# Antibody Fv replacements against ribosomal protein uS8

The target is bacterial small ribosomal subunit protein uS8: MTDPIADMLTRIRNANVVYRETVDVPASRMKRAIAQILKEEGFIRDYELVEDGKQGIIRLHLKYGPNRERVISGLKRISRPGLRVYAGYEELPRVLGGLGIAVLSTSKGIMTEKRARQEHIGGEVLCYVW

The starting Fv, numbered sequentially along each chain: VH: EVQLVESGGGLVQPGGSLRLSCAASGFTLEKYYMHWVRQAPGKGLEWVASIDPILEMTSYADSVKGRFTISADTSKNTAYLQMNSLRAEDTAVYYCARGKEAIFSTNLAAEYWGQGTLVTVSS VL: DIQMTQSPSSLSASVGDRVTITCRASQSNPNDVAWYQQKPGKAPKLLIYSASTLASGVPSRFSGSRSGTDFTLTISSLQPEDFATYYCQQGNVVTLRATFGQGTKVEIK

Folding the sequences together gives this model.
């Protein structure tokens, strides 16, 4: 696997377009941090760790509106192992004017661009969700 | 077949305004990065502006920021460049270019280009 | 913005020659780079994107590579239709900002 974050986002996208209740991804510290942000920002209902005798599985519980509206409209991988993408504090992106989020890896941890703006720090832009 | 056709160029006095249009066919403009790139006579390429229509994000070269506005009308499948407070140094051929599909791509490479439209800013 | 310093500004070569053009990024963590060919009176044509990926329909004699902040376009055996001006372009997908190198004119020796 050359881009585990891209793999996570692709699994979520595929499950979301067919209205699955859950999607499983191989666990990692970074993927757990991303899942936590998705939960806190209201893009997923919840997530849980499932033991599989190896690194574990993150089970994400996907969220839909009452009329089968997809809460996640899209996900996009930005920084990739072959080409890392950074934004300074003054250049932090604003996805859909703030209705979406950008997820960053910073010196203070994994956070949204909104929190990074409040903390006056930049970092590696991992993905967009909207 | 992908096509981009620019229009709206012409002669304008300094301080004037023009609106360039880029009519797209053969693809859904909303899905792609769109760019304006200009080339002064005998000079190299200069990036002017870009738009991601899906995520509603725009950006501008410092030389045009505050004077030019890029936009897209997805119902007309057309991109625009509104150019205000024009200066002699804005004289150039202006190209409209289609980037890659925005939802999947992480690069700004321009795959398809129009033929260009000439803007001349002269007293 | 990242500046792209392209070299040489021009070169003379014969058909069959190996031609190398370099762009150097002004920052240690450069953005994605593309290469374009432009003939007089024509719009640019994409050759390479993502530093080394050949665009559709581009002959395999064109190749791109990266070493640190240096990006290289190579034409392994120059053909008559390759006499043109070449530009590198960097772009940041987060800021939506791009810059072009100054161009390299490849002329018949």
């Amino acid at each position: 696997m050359t881009d585990p974050i891209a793999d996570m986002l692709t699994r979520i996208r595929n499950a979301n377009v067919v209205y699955r209740e859950t999607v499983d991804v191989p666990a990692s510290r970074m993927k757990r941090a991303i899942a936590q942000i998705l939960k806190e920002e209201g893009f997923i209902r919840d997530y849980e760790l499932v033991e599989d005798g190896k690194q574990g599985i993150i089970r994400l519980h996907l969220k839909y509106g009452p009329n089968r509206e997809r809460v996640i409209s899209g996900l996009k991988r930005i920084s990739r192992p072959g080409l890392r993408v950074y934004a300074g504090y003054e250049e932090l992106p604003r996805v859909l004017g703030g209705l979406g989020i950008a997820v960053l890896s910073t010196s203070k941890g994994i956070m949204t661009e909104k929190r990074a703006r409040q903390e006056h720090i930049g970092g590696e832009v991992l993905c967009y969700v909207w | 077949e992908v096509q981009l056709v620019e229009s709206g160029g012409g002669l304008v006095q300094p301080g004037g305004s023009l609106r360039l249009s880029c009519a797209a066919s053969g693809f859904t403009l909303e899905k792609y990065y769109m760019h304006w790139v200009r080339q002064a006579p005998g000079k190299g390429l200069e990036w002017v502006a870009s738009i991601d229509p899906i995520l509603e994000m725009t950006s501008y070269a410092d030389s045009v920021k505050g004077r030019f506005t890029i936009s897209a009308d997805t119902s007309k499948n057309t991109a625009y460049l509104q150019m205000n407070s024009l200066r002699a140094e804005d004289t150039a051929v202006y190209y409209c270019a289609r980037g890659k599909e925005a939802i999947f791509s992480t690069n700004l490479a321009a795959e398809y280009w129009g033929q260009g439209t000439l803007v001349t800013v002269s007293s | 913005d990242i500046q792209m310093t392209q070299s040489p500004s021009s070169l003379s070569a014969s058909v069959g020659d190996r031609v190398t053009i370099t762009c150097r990024a002004s920052q240690s963590n450069p953005n994605d780079v593309a290469w374009y060919q432009q003939k007089p009176g024509k719009a640019p044509k994409l050759l390479i994107y993502s530093a080394s990926t050949l665009a559709s329909g581009v002959p395999s004699r064109f190749s791109g590579s990266r070493s640190g902040t240096d990006f290289t376009l190579t034409i392994s055996s120059l053909q008559p239709e390759d006499f043109a001006t070449y530009y590198c372009q960097q772009g940041n997908v987060v800021t939506l900002r791009a810059t072009f190198g100054q161009g390299t004119k490849v002329e018949i020796k």

Every structure and binding effect described here is a computational prediction, not a measurement.

## Aspartate in place of heavy Met57

With aspartate in place of heavy Met57, predicted affinity is much lower than for the starting design. The methionine, in CDR-H2, rests against target Tyr128, whereas the mutant cannot be placed on the target with confidence. Putting a short, charged side chain at a nonpolar contact is a plausible cause. The starting design remains the running best.

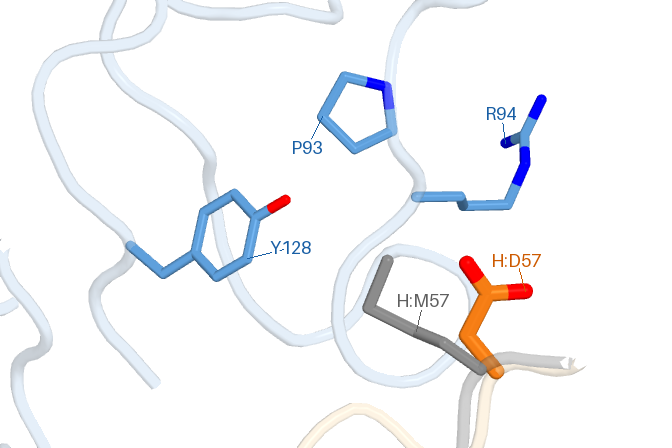
Aspartate (orange) in place of heavy Met57 (gray), overlaid on the earlier pose, with target Pro93, Arg94 and Tyr128 in blue. Dashes in these pictures mark polar contacts in a single prediction; the description keeps to bonds found in a majority of the models.

## Isoleucine in place of heavy Leu55

Isoleucine in place of heavy Leu55 has a positive predicted effect and is carried forward. The leucine, in CDR-H2, lies against target Val95, Tyr128 and Trp130, and its backbone hydrogen-bonds to that of target Leu96. Isoleucine keeps all of this except the Trp130 contact.

Elsewhere, light Val94 trades target Pro93 for Tyr128, and light Asp1 comes near the similarly charged target Glu91. These contacts do not clearly explain the gain, though branching closer to the backbone may suit the site.

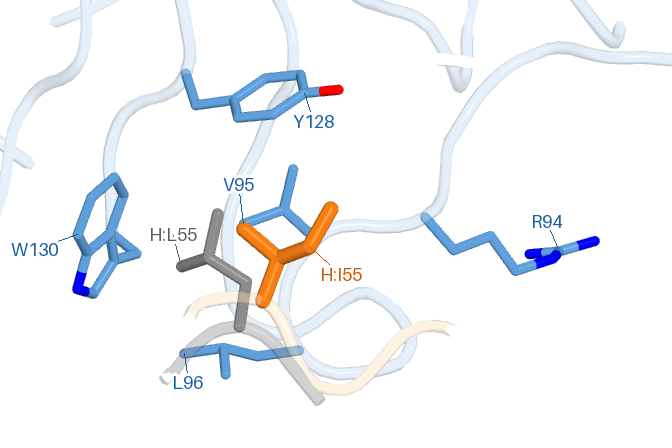
Isoleucine in place of heavy Leu55, with target Val95, Leu96, Tyr128 and Trp130.

## Glycine in place of heavy Thr106

Predicted affinity is lower with glycine in place of heavy Thr106. This CDR-H3 threonine leans on target Ile78, while glycine only grazes target Arg80. Removing the side chain probably costs useful packing and may loosen the loop, so the running best keeps its threonine.

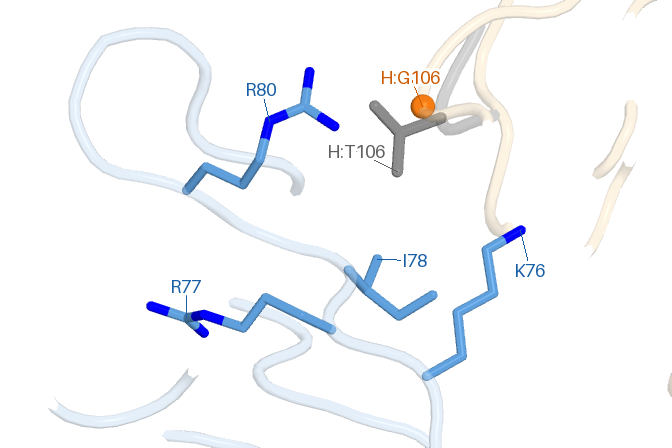
Glycine in place of heavy Thr106, with target Ile78 and Arg80.

## Tryptophan in place of light Val93

Tryptophan in place of light Val93 has a strongly negative predicted effect. The valine, in CDR-L3, only brushes target Ile78, Val85 and Tyr128, and the mutant yields no reliable pose. Such faint contact need not mean spare room, and an indole ring may simply be too large here. Valine stays.

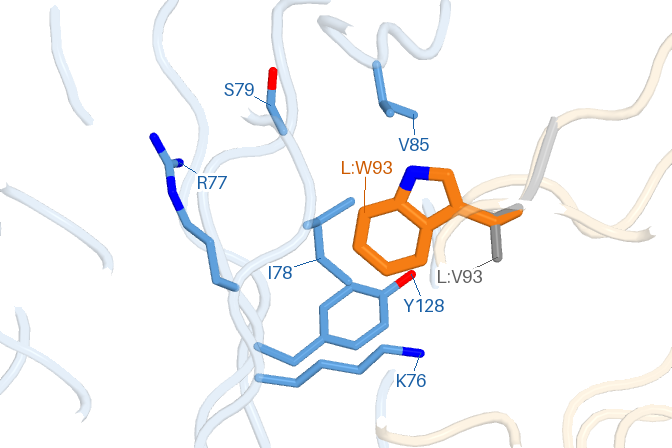
Tryptophan in place of light Val93, overlaid on the earlier pose, with target Ile78, Val85 and Tyr128.

## Arginine in place of light Asn92

With arginine in place of light Asn92, predicted affinity is higher, and this mutant becomes the running best. Like the asparagine, the new CDR-L3 residue hydrogen-bonds to the backbone of target Tyr86. Its long, positive side chain also forms a salt bridge with target Glu91, the likeliest source of the gain.

Meanwhile, heavy Ile55 picks up target Trp130, and light Asp1 is no longer close to Glu91. Light Asp32 loses its contact with target Leu83, as does light Val94 with target Tyr128.

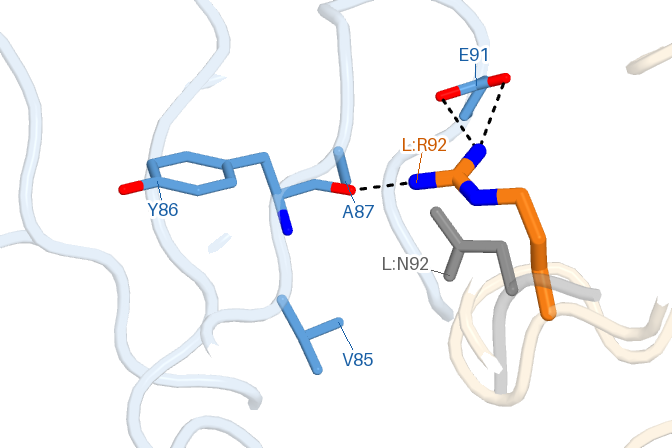
Arginine in place of light Asn92, with target Tyr86 and Glu91.

## Glutamate in place of heavy Thr106

Glutamate in place of heavy Thr106 gives much lower predicted affinity and is dropped. The threonine's contact with target Ile78 gives way to packing against target Arg80 and Leu83, plus a salt bridge to Arg80. A new salt bridge is no guarantee of improvement: here it may not repay the lost contact and the cost of stripping water from a carboxylate.

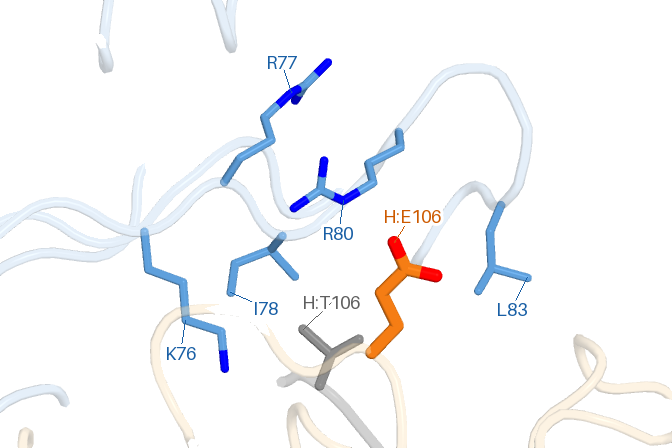
Glutamate in place of heavy Thr106, with target Ile78, Arg80 and Leu83.

## Aspartate in place of heavy Met57, on a new background

Aspartate in place of heavy Met57, now alongside heavy Ile55 and light Arg92, has a negative predicted effect. In this running best the methionine sits against target Pro93, while aspartate makes no lasting contact. Both backgrounds suggest that a long nonpolar side chain serves better than a short acid, and methionine is retained.

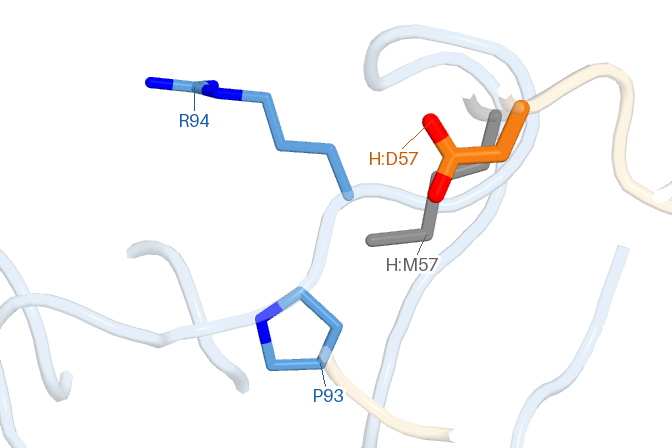
Aspartate in place of heavy Met57, with target Pro93 and Arg94.

## Proline in place of heavy Ile55

Predicted affinity is far lower with proline in place of heavy Ile55, so isoleucine stays. Proline touches target Val95, Leu96 and Trp130, but loses Tyr128 and the backbone hydrogen bond with Leu96. Its missing amide hydrogen and constrained backbone could both be responsible.

The pose also shifts. Heavy Tyr33 and Ala102 lose their hydrogen bonds to target Lys76, and heavy Glu56 leaves Leu96. New contacts apparently fail to compensate: a salt bridge from heavy Asp52 to Lys76, a backbone hydrogen bond between heavy Ile103 and target Arg80, and heavy Thr106 against target Leu83.

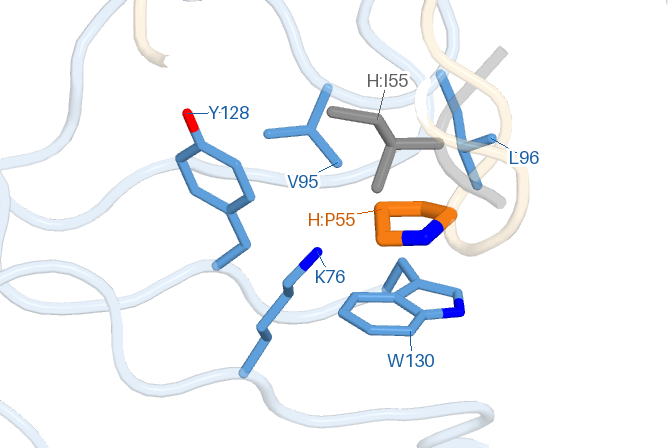
Proline in place of heavy Ile55, with target Lys76, Val95, Leu96, Tyr128 and Trp130.

## Alanine at heavy 55, tyrosine at light 29, leucine at light 93

This mutant has alanine in place of heavy Ile55, tyrosine in place of light Asn29 and leucine in place of light Val93, and the predicted effect is strongly negative. No dependable pose emerges. Beforehand, Asn29 only skims target Arg84 and Tyr86, and Val93 is similarly marginal. Losing isoleucine's hydrophobic packing is thus a reasonable suspect, but the replacements cannot be separated. None is kept.

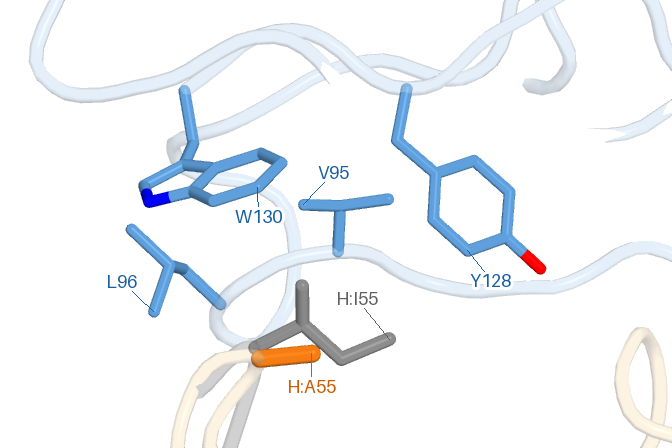
Alanine in place of heavy Ile55, overlaid on the earlier pose, with target Val95, Leu96, Tyr128 and Trp130.

## Serine at heavy 30, lysine at heavy 56, leucine at heavy 104

Serine in place of heavy Glu30, lysine in place of heavy Glu56 and leucine in place of heavy Phe104 together give higher predicted affinity. All three enter the running best. Lysine lies against target Leu96 as the glutamate does, while heavy positions 30 (CDR-H1) and 104 (CDR-H3) have no persistent target contact before or after. The contacts do not explain the gain, and no single replacement can take the credit.

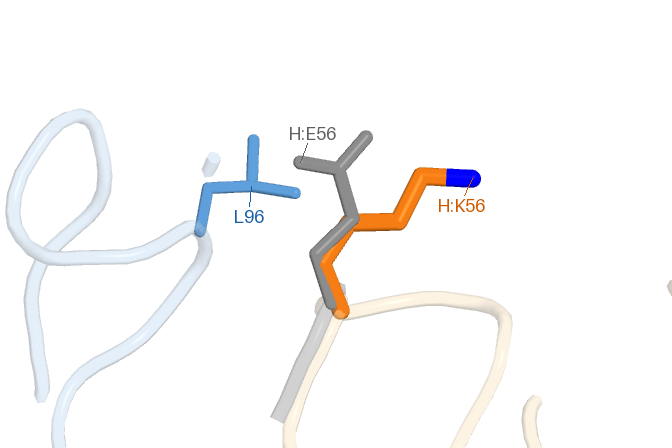
Lysine in place of heavy Glu56, with target Leu96.

## Arginine in place of heavy Thr106

For arginine in place of heavy Thr106, the predicted effect is negative. Arginine preserves the contact with target Ile78 and adds one with target Arg80, but this brings positive charges together. Repulsion probably outweighs the extra packing, which suggests that reaching Ile78 is not sufficient. Threonine remains.

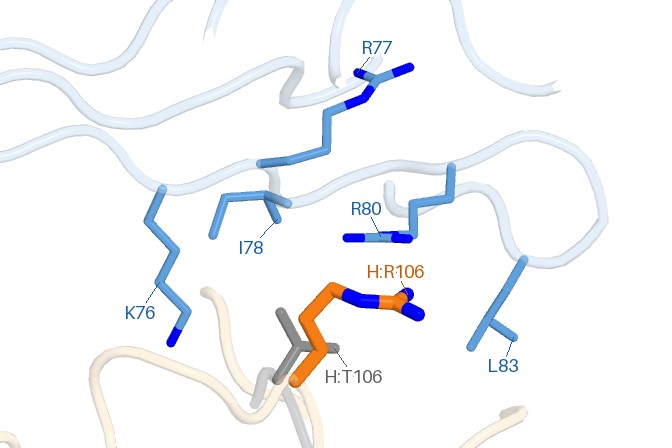
Arginine in place of heavy Thr106, with target Ile78 and Arg80.

## Tryptophan at heavy 105, aspartate at light 29, leucine at light 31

With tryptophan in place of heavy Ser105, aspartate in place of light Asn29 and leucine in place of light Asn31, predicted affinity is lower. Heavy 105 keeps its backbone hydrogen bond to target Lys76. In CDR-L1, position 29 loses a faint contact with target Tyr86, and position 31 still just reaches target Leu83. These small differences leave the cause unclear, and the mutant is set aside.

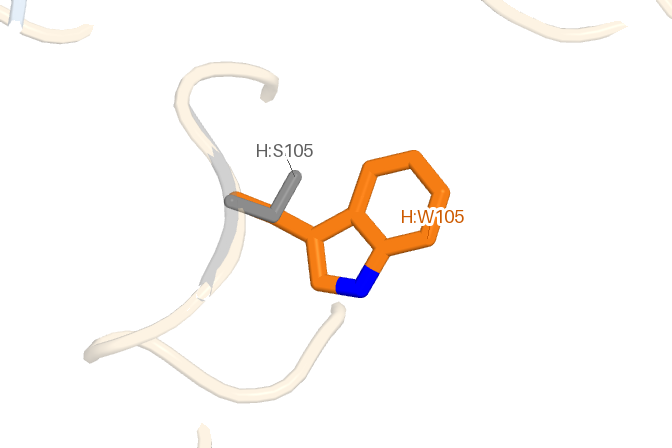
Tryptophan in place of heavy Ser105, with no target residue near enough to draw.

## Arginine at heavy 33, leucine at heavy 102, aspartate at light 31

Combining arginine in place of heavy Tyr33, leucine in place of heavy Ala102 and aspartate in place of light Asn31 has a large negative predicted effect. In CDR-H1, tyrosine's hydrogen bond to target Lys76 gives way to a positive charge beside that lysine. Heavy 102 keeps its backbone bond to Lys76, light Asp31 settles against target Val85, and heavy Ile103 loses target Trp130. Repulsion at Lys76 plausibly contributes, although it is not tested alone. The running best is unchanged.

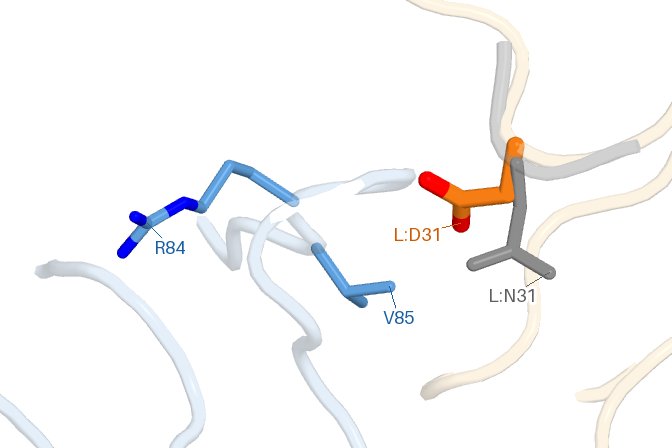
Aspartate in place of light Asn31, with target Arg84 and Val85.

## Leucine at heavy 55, tyrosine at light 29 and 31

Leucine in place of heavy Ile55, with tyrosine in place of both light Asn29 and light Asn31, leaves predicted affinity lower. Leucine retains the backbone bond with target Leu96 and the packing against Tyr128 and Trp130, but loses Val95. Light Tyr29 finds no stable partner, and light Tyr31 only grazes target Leu83. The result fits the earlier preference for isoleucine, though the tyrosines may share the blame. Nothing carries forward.

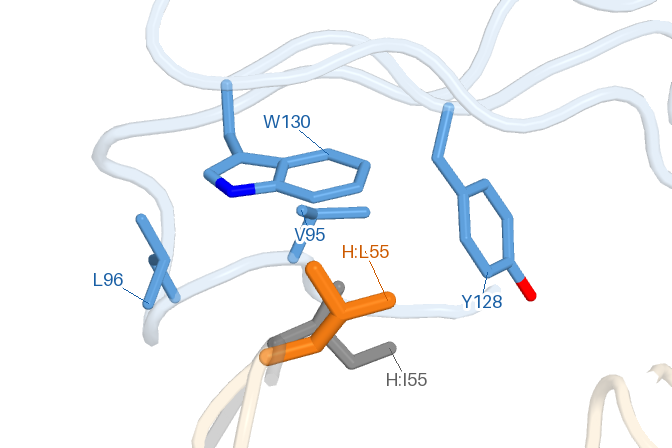
Leucine in place of heavy Ile55, with target Val95, Leu96, Tyr128 and Trp130.

## Leucine at heavy 55, glycine at heavy 56, aspartate at heavy 111

With leucine in place of heavy Ile55, glycine in place of heavy Lys56 and aspartate in place of heavy Glu111, predicted affinity is much lower. Leucine again loses target Val95, and glycine keeps only a trace of the lysine's contact with target Leu96. Neither acid at heavy 111 consistently reaches the target. Thinner packing at adjacent CDR-H2 positions may add up, and the mutant is discarded.

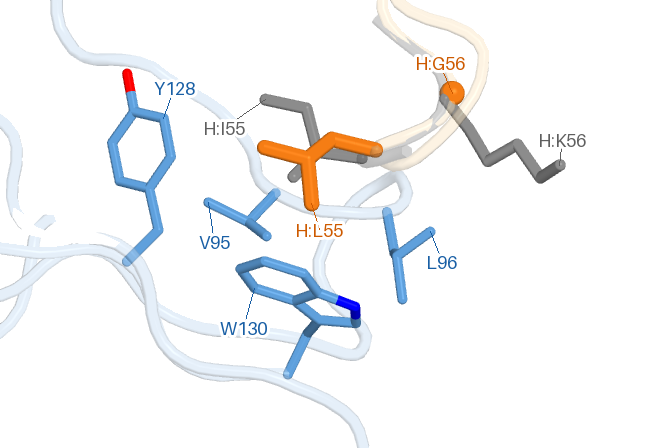
Leucine and glycine in place of heavy Ile55 and Lys56, with target Val95, Leu96, Tyr128 and Trp130.

## Glutamine in place of heavy Ala102

Glutamine in place of heavy Ala102 has a strongly negative predicted effect and is not kept. The alanine, in CDR-H3, makes a backbone hydrogen bond to target Lys76, which glutamine hardly contacts. The loop may be nudged out of position. Size alone seems unlikely to break the bond, since leucine retains it in an earlier combination.

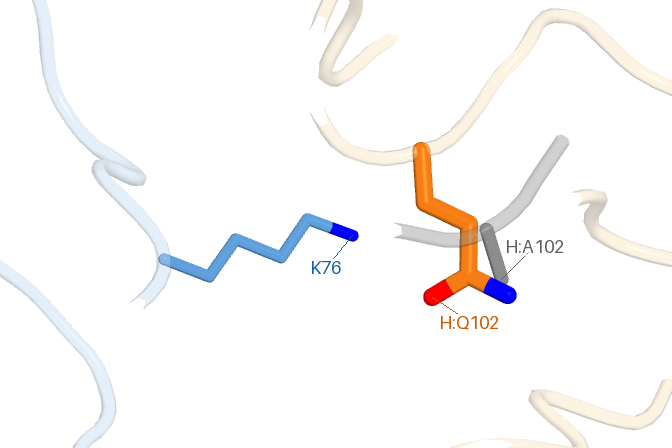
Glutamine in place of heavy Ala102, with target Lys76.

## The resulting design and what uS8 wants

The overall best carries heavy Ser30, Ile55, Lys56 and Leu104, plus light Arg92. Its predicted affinity is much higher than the starting design's, and its interface is modelled with confidence.

Its sequence: VH: EVQLVESGGGLVQPGGSLRLSCAASGFTLSKYYMHWVRQAPGKGLEWVASIDPIIKMTSYADSVKGRFTISADTSKNTAYLQMNSLRAEDTAVYYCARGKEAILSTNLAAEYWGQGTLVTVSS VL: DIQMTQSPSSLSASVGDRVTITCRASQSNPNDVAWYQQKPGKAPKLLIYSASTLASGVPSRFSGSRSGTDFTLTISSLQPEDFATYYCQQGRVVTLRATFGQGTKVEIK

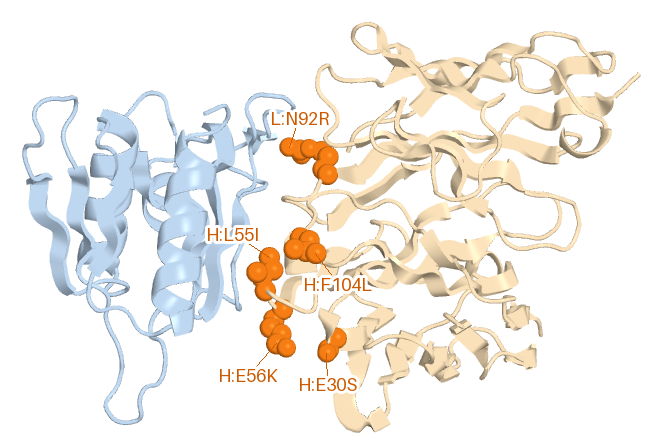
The whole final complex, with the target in pale blue, the binder in pale orange and side chains that differ from the start as orange spheres.

The predictions favor hydrophobic cover over target Val95, Tyr128 and Trp130. Isoleucine is the best residue tried at heavy 55, where the backbone also bonds to target Leu96. Heavy Ile54 and Ile103 add packing on Trp130, and a long side chain at heavy 56 reaches Leu96.

They also favor uncharged hydrogen-bond partners for target Lys76, supplied by heavy Tyr33 and the backbone bonds at heavy Ala102 and Ser105. Target Ile78 is best served by a small, neutral threonine at heavy 106. On the light chain, arginine at 92 pairs with target Glu91, Thr95 rests against that same glutamate, and Val94 covers target Val85 and Val125.

The predictions argue against proline at heavy 55, aspartate at heavy 57, glutamine at heavy 102, glycine or either charge at heavy 106, and tryptophan at light 93. Combined mutants suggest, less firmly, avoiding a positive charge beside target Lys76 and very small side chains at heavy 55 and 56.